User: The target is an EfeO-type cupredoxin-like domain-containing protein from Pseudomonadota, possibly one domain of a longer chain. The binder is a nanobody.
Target sequence: MFRWAYGLGALALLGVIASGSQVVAGNPLITLTQTGCQFVEPEGKDLGIKPMSAKECRTYNKSTRKSRLKGHKPLDLAPGEYTFEVRNTDVPYELGFYLRAADRDLMPFMPRVSGGGIHKGQSKSFTVNLVEGDYVYSCPFNPTINYRIRVK
Starting binder sequence: DVQLVESGGGSVQAGGSLRLSCAASGKTSSIYNMGWFRQAPGKEREGVAAGFSRDGYTYYADSVKGRFTVSLDNAENTVYLQMNSLKPEDTALYYCAALTRRRSSSGQKSYKLYWGQGTQVTVSS

Structure prediction before any mutation:
């Protein structure tokens, strides 16, 4: 039967797609949505921050990072190749994506992916083959805080 | 455990070349990857170059791209760093590092870094 490309919200099962087979030729797709100073999905809501510049987010993140990360659950993934589709919903300046090992000393040894060029209303895809380990992702241009991925 | 022995450090004039070597011994079958870090006085340790041997991927810090080349000899568990066009800002203590990976009885994997003693590289202008 056909592949079933789940809509952008089917991330919970991307590592194991029980209904219908896994996409044979494709990667699991993970959709990440940026608004001001954040990615929405790991925080569970849009905080409604409307920055005109990165400085506003640096200030906001500095005062809120600890509370926003409290209770934050890592995104749990199996090892494998993933495509992250990253959208800039409404931030009026260029955004990007940066995924890397959480430990600075491990970063040279572990998979990573990065890029920019995501203007307001646009999306861009980033593909990376993840091995077991702990990772973080962020947008350095927004900027956002760091959000955790655990590959097990 | 894993032991690392570095060699090849020294002093050179700007524009010169050095080749660092680091041989691993001990439980080398657990080595997942090897690479080079450096630390200049008053600065944080930074990654310089690493081979991601299982995927053939290599890492280079932006400051060394095009000048430094990392290579791995998996048969001898030895990593090399060829450093060309050296600059005074390359002056640092260079550390070899090996990343090992272990499986627990439950199948969980964990990583551990082993470090060499460091070899000094000094580049004079």
């Amino acid at each position: 039967m056909f592949r079933w490309a789940y809509g952008l919200g089917a991330l919970a099962l991307l590592g194991v797609i029980a209904s219908g087979s896994q996409v044979v030729a494709g990667n699991p797709l993970i959709t990440l949505t940026q608004t001001g100073c954040q990615f929405v999905e790991p925080e569970g809501k849009d905080l409604g921050i409307k920055p005109m510049s990165a400085k506003e987010c640096r200030t906001y993140n500095k005062s809120t990072r600890k509370s926003r990360l409290k209770g934050h659950k890592p995104l749990d993934l199996a090892p494998g190749e993933y495509t992250f589709e990253v959208r800039n919903t409404d931030v009026p300046y260029e955004l990007g994506f940066y995924l890397r090992a959480a430990d600075r000393d491990l970063m040279p040894f572990m998979p990573r992916v990065s890029g920019g060029g995501i203007h307001k209303g646009q999306s861009k895809s980033f593909t990376v083959n993840l091995v077991e380990g702990d990772y973080v992702y962020s947008c350095p241009f927004n900027p956002t805080i760091n959000y955790r991925i655990r590959v097990k | 455990d894993v032991q690392l022995v570095e060699s090849g450090g020294g002093s050179v004039q700007a524009g010169g070349s050095l080749r660092l070597s680091c041989a691993a011994s001990g439980k080398t079958s657990s080595i997942y990857n090897m690479g080079w870090f450096r630390q200049a006085p008053g600065k944080e340790r930074e990654g310089v170059a690493a081979g991601f041997s299982r995927d053939g991927y290599t890492y280079y810090a932006d400051s060394v791209k095009g000048r430094f080349t990392v290579s791995l000899d998996n048969a001898e568990n030895t990593v090399y760093l060829q450093m060309n066009s050296l600059k005074p800002e390359d002056t640092a203590l260079y550390y070899c590092a090996a990343l090992t990976r272990r499986r627990s009885s439950s199948g969980q994997k964990s990583y551990k870094l082993y470090w060499g003693q460091g070899t000094q590289v000094t580049v004079s202008s």
Where does the nanobody sit, and what holds it there?

Advisor: Residues are numbered sequentially along each chain, not by an antibody scheme. Structures and binding changes alike come from a structure-prediction model's view of the interface; nothing here is measured in a lab.

The modelled site centres on a short helical stretch of the target, Arg104 to Phe109, with neighbouring loops at Met110 to Arg112 and Val131 to Glu132. Target Phe109 is the greasy centre, touched by the binder's Asn33, Phe37, Ala50, Phe52, Leu99 and Leu113. Binder Tyr59 covers target Met107, Pro108 and Arg112. Charges frame the site: binder Glu44 pairs with target Arg104, binder Arg45 with target Asp105, and binder Lys109 with target Glu132. Binder Tyr111 also hydrogen-bonds to the backbone of Glu132.

User: I'm deciding whether to order Lys109→His, in CDR3. Is it predicted to bind better or worse than the working design?

Advisor: Neither; predicted binding is about the same, so the working design keeps Lys109. Lysine forms a salt bridge with target Glu132, while histidine stays against the same residue and hydrogen-bonds to it. One polar contact probably stands in for the other.

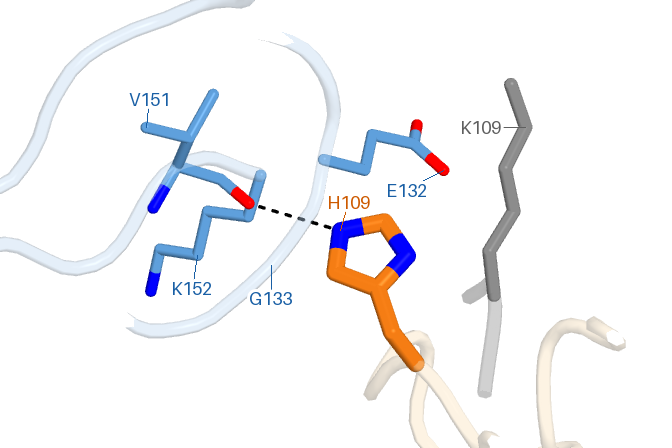
Lys109→His, with the old side chain gray, the new one orange, and target residues Glu132, Gly133, Val151 and Lys152 blue. Throughout, dashed lines are the polar contacts of just the one model drawn; the text follows the consensus of the predictions, so the two can differ.

User: Help me understand the effect of Tyr59→Ile, in CDR2, on how well the binder recognises the target.

Advisor: Predicted recognition suffers badly, and the mutation is dropped. Tyr59 lies across target Met107, Pro108 and Arg112. With isoleucine, the model no longer settles on a clear arrangement, so no new contacts can be read. A likely reason is that isoleucine lacks the broad aromatic ring that covers this patch.

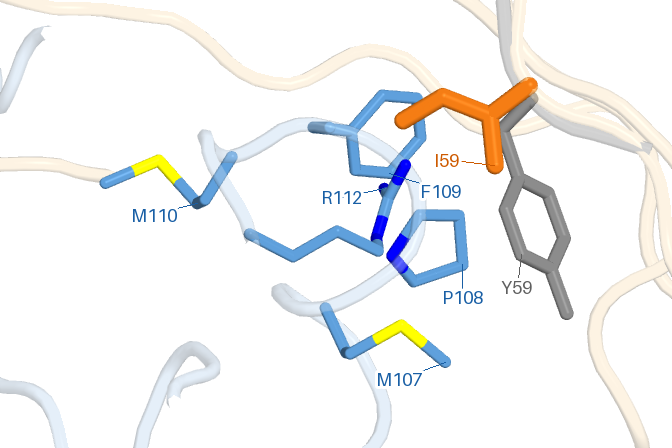
Tyr59→Ile laid onto the earlier design's pose, near target residues Met107, Pro108, Phe109, Met110 and Arg112.

User: My colleague thinks the double variant Ala50→Ile (CDR2) with Gly107→Arg (CDR3) binds more poorly than the working design. Do the predictions agree?

Advisor: Yes, your colleague's view matches the prediction, and by a large margin; both positions revert. Ala50 is a small residue against target Pro108 and Phe109, whereas Gly107 has no steady target contact. The variant gives no reliable pose. Isoleucine's extra bulk may crowd the site, but the added arginine could matter too, and this round can't separate them.

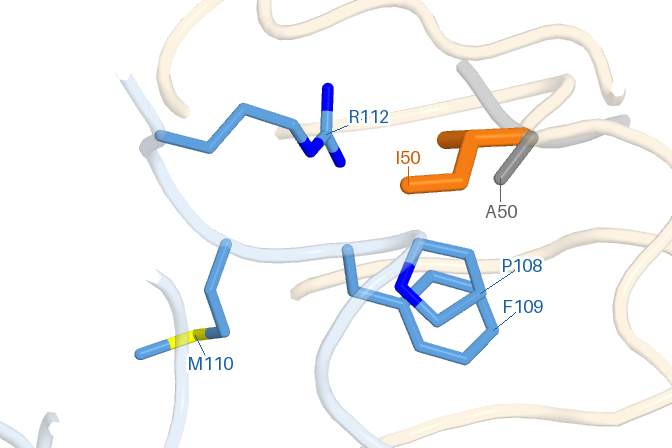
Ala50→Ile laid onto the earlier design's pose, near target residues Pro108, Phe109, Met110 and Arg112.

User: Does Leu113→Pro, in CDR3, confer improved predicted recognition?

Advisor: No, predicted recognition is far worse, and Leu113 stays. That leucine touches target Asp105, Leu106 and Phe109. Proline leaves the model without a trustworthy placement of the binder. Proline is both smaller and more rigid, so it probably can't replace leucine's greasy reach.

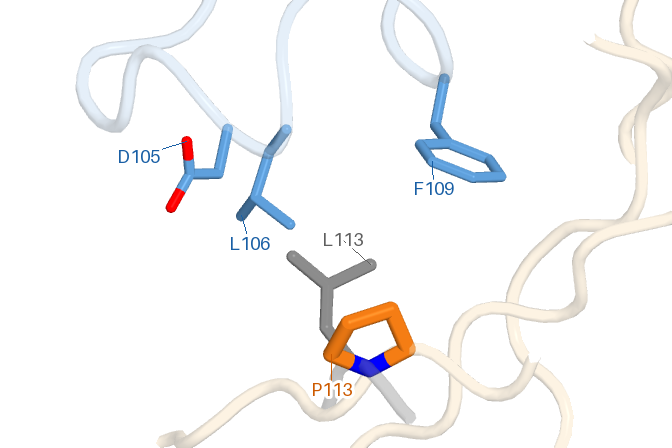
Leu113→Pro, near target residues Asp105, Leu106 and Phe109.

User: Is the variant with Tyr59→Leu and Leu113→Tyr a poorer predicted binder than the working design?

Advisor: Yes, a much poorer one by prediction, so neither mutation is kept. The pair puts leucine where tyrosine covered Met107, Pro108 and Arg112 of the target, and tyrosine where leucine met Asp105, Leu106 and Phe109. The docking becomes uncertain. Total greasiness changes little, which suggests that the shape at each position matters, though the two effects can't be divided.

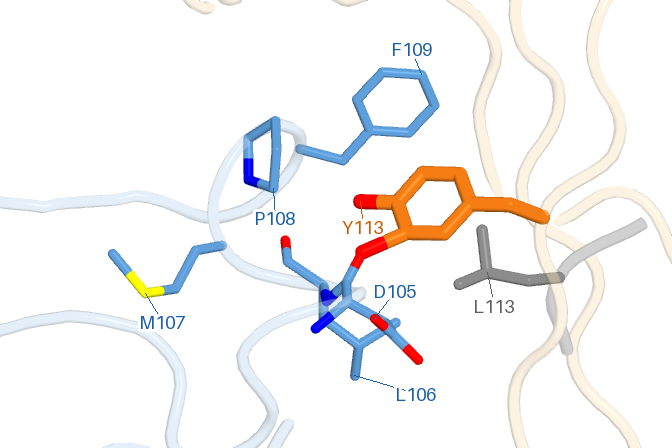
Leu113→Tyr, near target residues Asp105, Leu106, Met107, Pro108 and Phe109.

User: Gly35→Tyr in CDR1 plus Phe52→Val in CDR2: good idea or bad idea for predicted binding?

Advisor: Bad idea; predicted binding drops sharply, and the working design is unchanged. Gly35 only grazes target Phe109, while Phe52 sits on Phe109, Pro111 and Val131. The variant has no dependable pose. One position gains a large ring and the other loses one, so either crowding or a lost aromatic surface could be responsible.

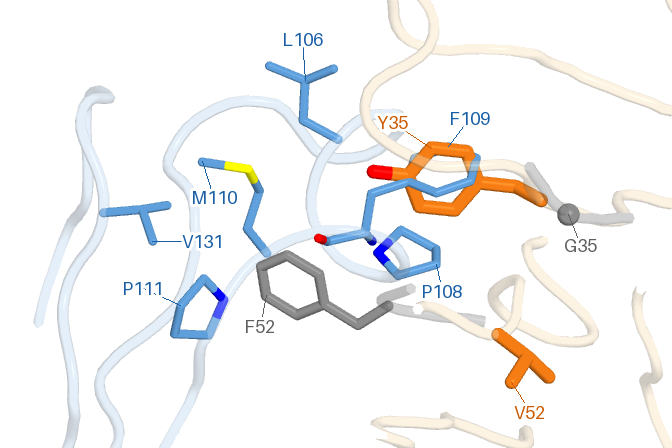
Gly35→Tyr and Phe52→Val laid onto the earlier design's pose, near target residues Leu106, Pro108, Phe109, Met110, Pro111 and Val131.

User: I'm deciding whether to order Gly35→Asp. Is its predicted binding better or worse than the working design's?

Advisor: Worse, and by a lot; glycine stays at 35. This mutation stands alone, so the predicted loss belongs to it. Glycine lies lightly beside target Phe109, and aspartate leaves the pose unresolved. Placing a negative charge beside a greasy aromatic residue is the likely problem.

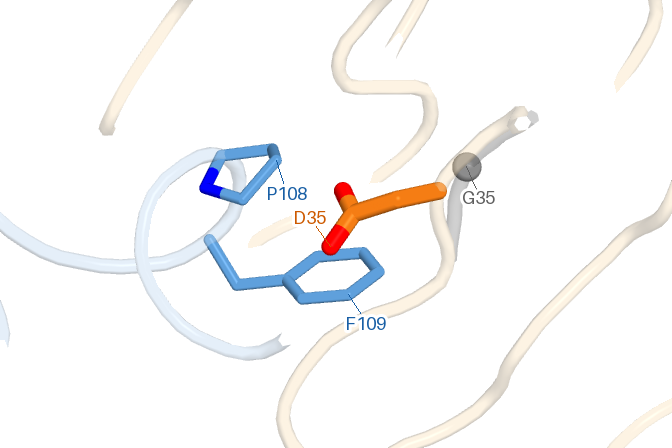
Gly35→Asp laid onto the earlier design's pose, near target residues Pro108 and Phe109.

User: How does Tyr57→Gly (CDR2) with Gln108→Val (CDR3) affect predicted recognition of the target?

Advisor: Predicted recognition improves, and both mutations enter the working design. Residue 57 has no steady target contact before or after. At 108, glutamine only skims target Lys152, whereas valine rests against target Glu132. Binder Asp55 also gains contact with target Val131. The new valine contact may help, but the pair was tried together, so credit remains shared.

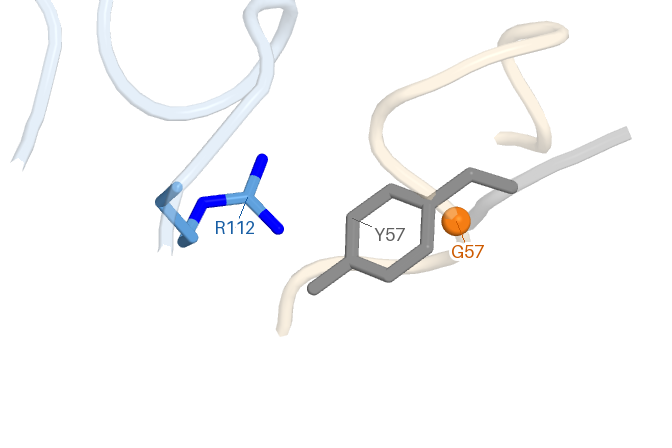
Tyr57→Gly, near target residue Arg112.

User: My colleague expects Arg102→Thr, in CDR3, to bind more poorly than the working design. What do the predictions say?

Advisor: They side with your colleague: predicted binding is worse, and Arg102 is retained. Neither side chain holds a steady target contact, yet the pose shifts. Contacts disappear between binder Asp55 and target Val131, Leu99 and Leu106, and Tyr111 and Glu132. These losses fit the result, but the contacts don't show why residue 102 triggers them.

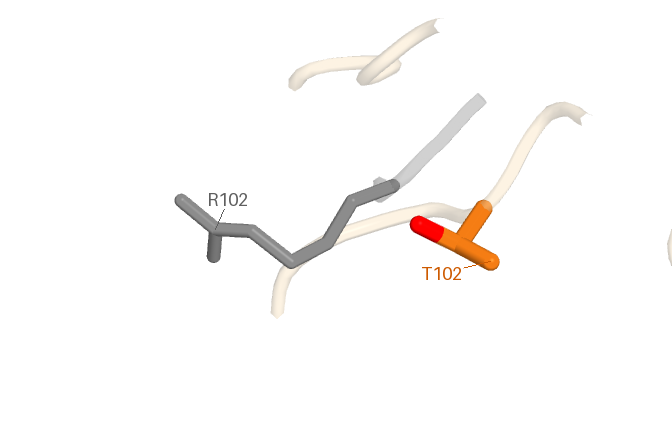
Arg102→Thr, with no target residue close enough to be drawn.

User: Does Lys109→Val confer improved predicted recognition in the current working design?

Advisor: Yes, predicted recognition improves, and Val109 is carried forward. Lys109 bridged target Glu132 in the starting design, but has no steady contact in the current one. Valine now sits against Glu132, and after a shift in pose binder Arg101 forms a salt bridge with that same glutamate. Glu132 therefore still has a positive partner, which may be why losing the lysine costs nothing.

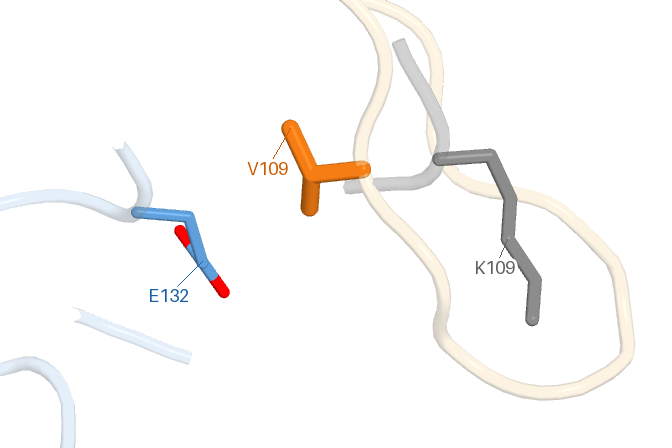
Lys109→Val, near target residue Glu132.

User: Is the variant with Tyr32→Ile (CDR1) and Tyr59→Gln (CDR2) a poorer predicted binder?

Advisor: Yes, far poorer by prediction, and both tyrosines remain. Tyr32 lightly brushes target Phe109, Met110, Pro111 and Val131; Tyr59 has the firmer hold on Met107, Pro108 and Arg112. The model can't place the variant with confidence. Both mutations remove an aromatic ring, a plausible cause, though their shares are unknown.

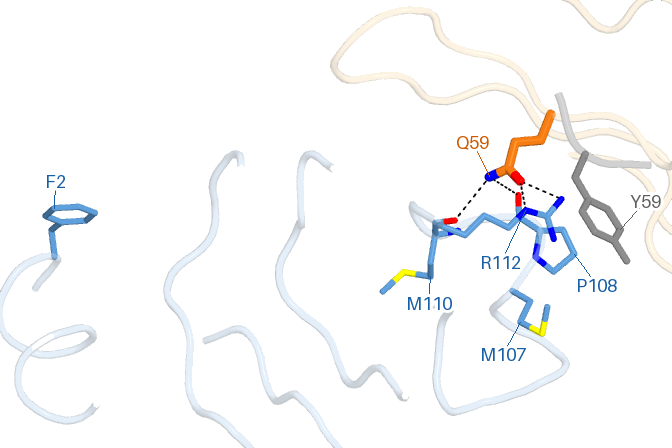
Tyr59→Gln, near target residues Phe2, Met107, Pro108, Met110 and Arg112.

User: Gly35→Arg with Ala50→His: good or bad for predicted binding?

Advisor: Bad; the predicted drop is large, and neither is adopted. Arg35 does gain contacts, touching target Pro108 and Phe109 and hydrogen-bonding to the backbone of Pro108, but it also lies near the like-charged target Arg112. His50 loses alanine's contacts with Pro108 and Phe109. As the pose shifts, binder Tyr111 reaches Leu106, but Phe37 loses Asp105 and the salt bridges from Glu44 to Arg104 and Arg45 to Asp105 vanish. The bulkier pair probably displaces the framework's charged anchors.

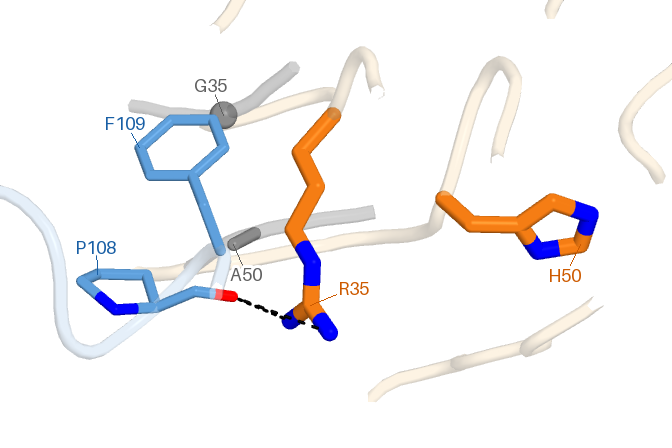
Gly35→Arg and Ala50→His, near target residues Pro108 and Phe109.

User: I'm deciding whether to order Ala50→Met with Gly56→Lys, both in CDR2. Better or worse by prediction?

Advisor: Much worse, so the working design stands. Met50 still touches target Pro108 and Phe109, while Lys56 lacks even glycine's light contact with Arg112. The pose moves: binder Leu113 gains Leu106, but Asn33 loses its hydrogen bond to the backbone of Phe109, Asp55 loses its bond to Asn129, and Ala97 leaves Phe109. Methionine's size or lysine's charge near Arg112 could contribute; the pair doesn't tell which.

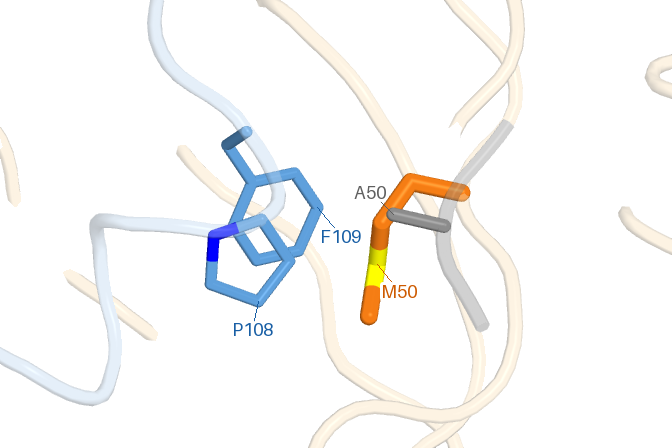
Ala50→Met, near target residues Pro108 and Phe109.

User: What does Gly57→Leu (CDR2) with Tyr111→Phe (CDR3) do to predicted recognition?

Advisor: It suffers, and both mutations are set aside. Leu57 gains contact with target Pro111. Phe111 keeps Met110 but loses the contact with Glu132 and the hydrogen bond to its backbone, as expected without tyrosine's hydroxyl. In the shifted pose, the backbone of binder Arg45 bonds to target Arg104, while Asp55 loses Asn129. The missing hydroxyl is a reasonable suspect, but Leu57 isn't cleared.

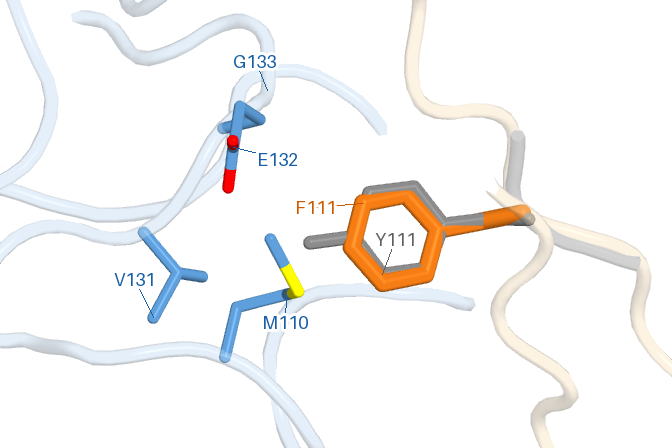
Tyr111→Phe, near target residues Met110, Val131, Glu132 and Gly133.

User: My colleague thinks Ser53→Thr (CDR2) plus Lys112→Arg (CDR3) binds more poorly. Do you see that in the predictions?

Advisor: No, predicted binding is comparable, and the original residues stay. Ser53 barely meets target Phe109 and Thr53 has no steady contact; residue 112 has none either way. Both swaps preserve the general chemistry, hydroxyl for hydroxyl and positive for positive. The pose still shifts, with the backbone of Arg45 gaining a bond to target Arg104 and Asp55 losing Asn129, apparently without net effect.

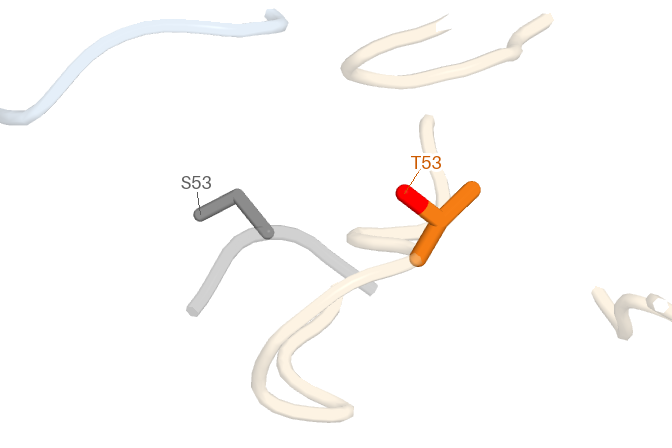
Ser53→Thr, with the old binder laid onto the new pose and no target residue close enough to be drawn.

User: Does Tyr111→Thr on its own confer improved predicted recognition?

Advisor: No, predicted recognition worsens, and Tyr111 is kept. Tyrosine touches target Met110 and Glu132 and hydrogen-bonds to the backbone of Glu132; threonine holds none of this steadily, and the pose shifts. Threonine has a hydroxyl too, but is much smaller and lacks the ring, so it probably can't fill the same role.

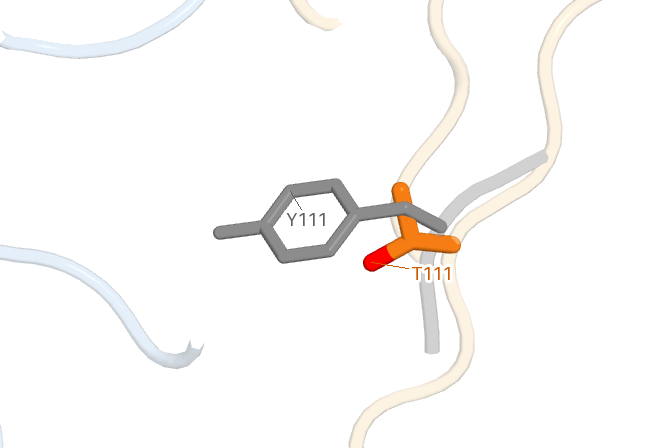
Tyr111→Thr, with the old binder laid onto the new pose and no target residue close enough to be drawn.

User: Is Asp55→Ile, in CDR2, a poorer predicted binder than the working design?

Advisor: No, an equivalent one by prediction, so Asp55 stays. Aspartate hydrogen-bonds to target Asn129. Isoleucine gives that up but touches Pro111, Asn129 and Val131, and binder Leu113 gains Leu106 as the pose shifts. Greasy contact seems to offset the lost polar one.

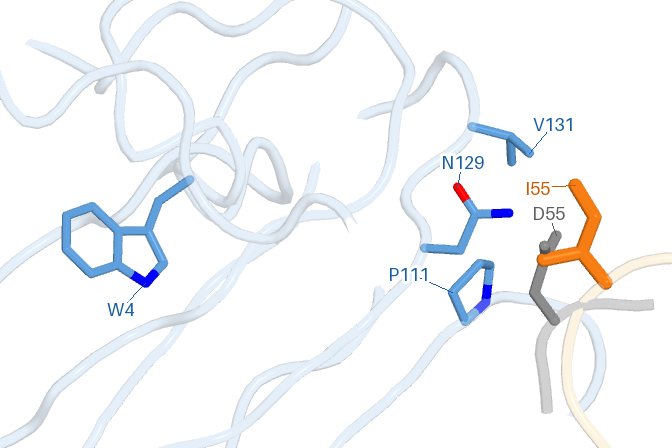
Asp55→Ile, near target residues Trp4, Pro111, Asn129 and Val131.

User: Gly35→Ala with Gly56→Ser: good idea or bad idea for predicted binding?

Advisor: Good idea; predicted affinity rises, and both join the working design. Ala35 now rests on target Phe109, which glycine only grazed. Ser56 touches Met110 and its side chain hydrogen-bonds to the backbone of Phe109. The shifted pose gives up some contacts: Asn33's bond to the backbone of Phe109, Ala50's contact with Phe109 and Asp55's bond to Asn129. Two small additions probably outweigh these losses, but their separate shares are unknown.

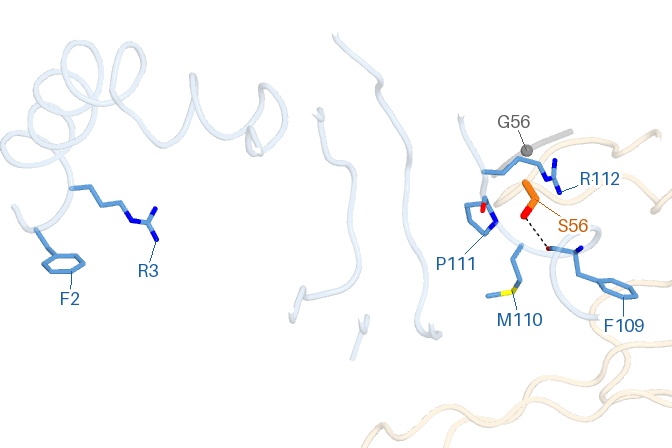
Gly56→Ser, near target residues Phe2, Arg3, Phe109, Met110, Pro111 and Arg112.

User: Which design is best overall, and what does it carry?

Advisor: The best is this last working design, with Gly35→Ala, Gly56→Ser, Tyr57→Gly, Gln108→Val and Lys109→Val. It is predicted to bind far better than the start, with a confidently modelled interface. Whether it really binds is unknown.
Final binder sequence: DVQLVESGGGSVQAGGSLRLSCAASGKTSSIYNMAWFRQAPGKEREGVAAGFSRDSGTYYADSVKGRFTVSLDNAENTVYLQMNSLKPEDTALYYCAALTRRRSSSGVVSYKLYWGQGTQVTVSS

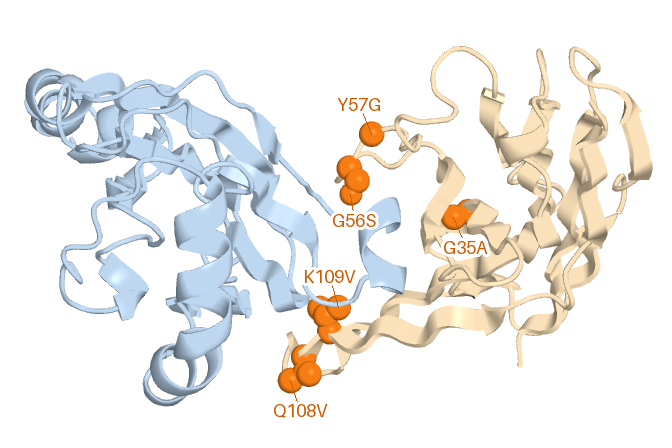
The whole final complex, target pale blue and binder pale orange, with side chains that differ from the start as orange spheres.

User: What does this target want from a binder?

Advisor: Around target Phe109, the predictions favor a close greasy fit. At 35 they favor something small and uncharged: aspartate alone fares far worse, as do the pairs containing tyrosine or arginine, while alanine appears in a winning pair. Ala50 is best left alone, since every pair that enlarges it does far worse, though none isolates it. Leu113 should stay too: proline alone is strongly disfavored, and tyrosine fails in a pair.

At 59, keep tyrosine over Met107, Pro108 and Arg112; isoleucine alone fails badly, as do pairs with leucine or glutamine. Keep Tyr111 for its ring and its hydrogen bond to the backbone of Glu132. Threonine alone is worse, and phenylalanine is worse in a pair.

Beside Glu132, valine at 109 is favored in the improved background, with a nearby CDR3 arginine supplying the charge; in the final model that is Arg103. Arg102 also merits keeping, for reasons the contacts leave unclear. Serine at 56 looks promising, lysine there doubtful, but both were tested only in pairs. Position 55 tolerates either aspartate or isoleucine.

Finally, preserve the framework contacts: Glu44 with Arg104, Arg45 with Asp105, and Phe37 and Trp115 nearby. None was mutated directly, so their importance is inferred. Above all, the predictions advise against bulk or charge forced in beside Phe109, and against giving up the aromatic rings at 59 and 111.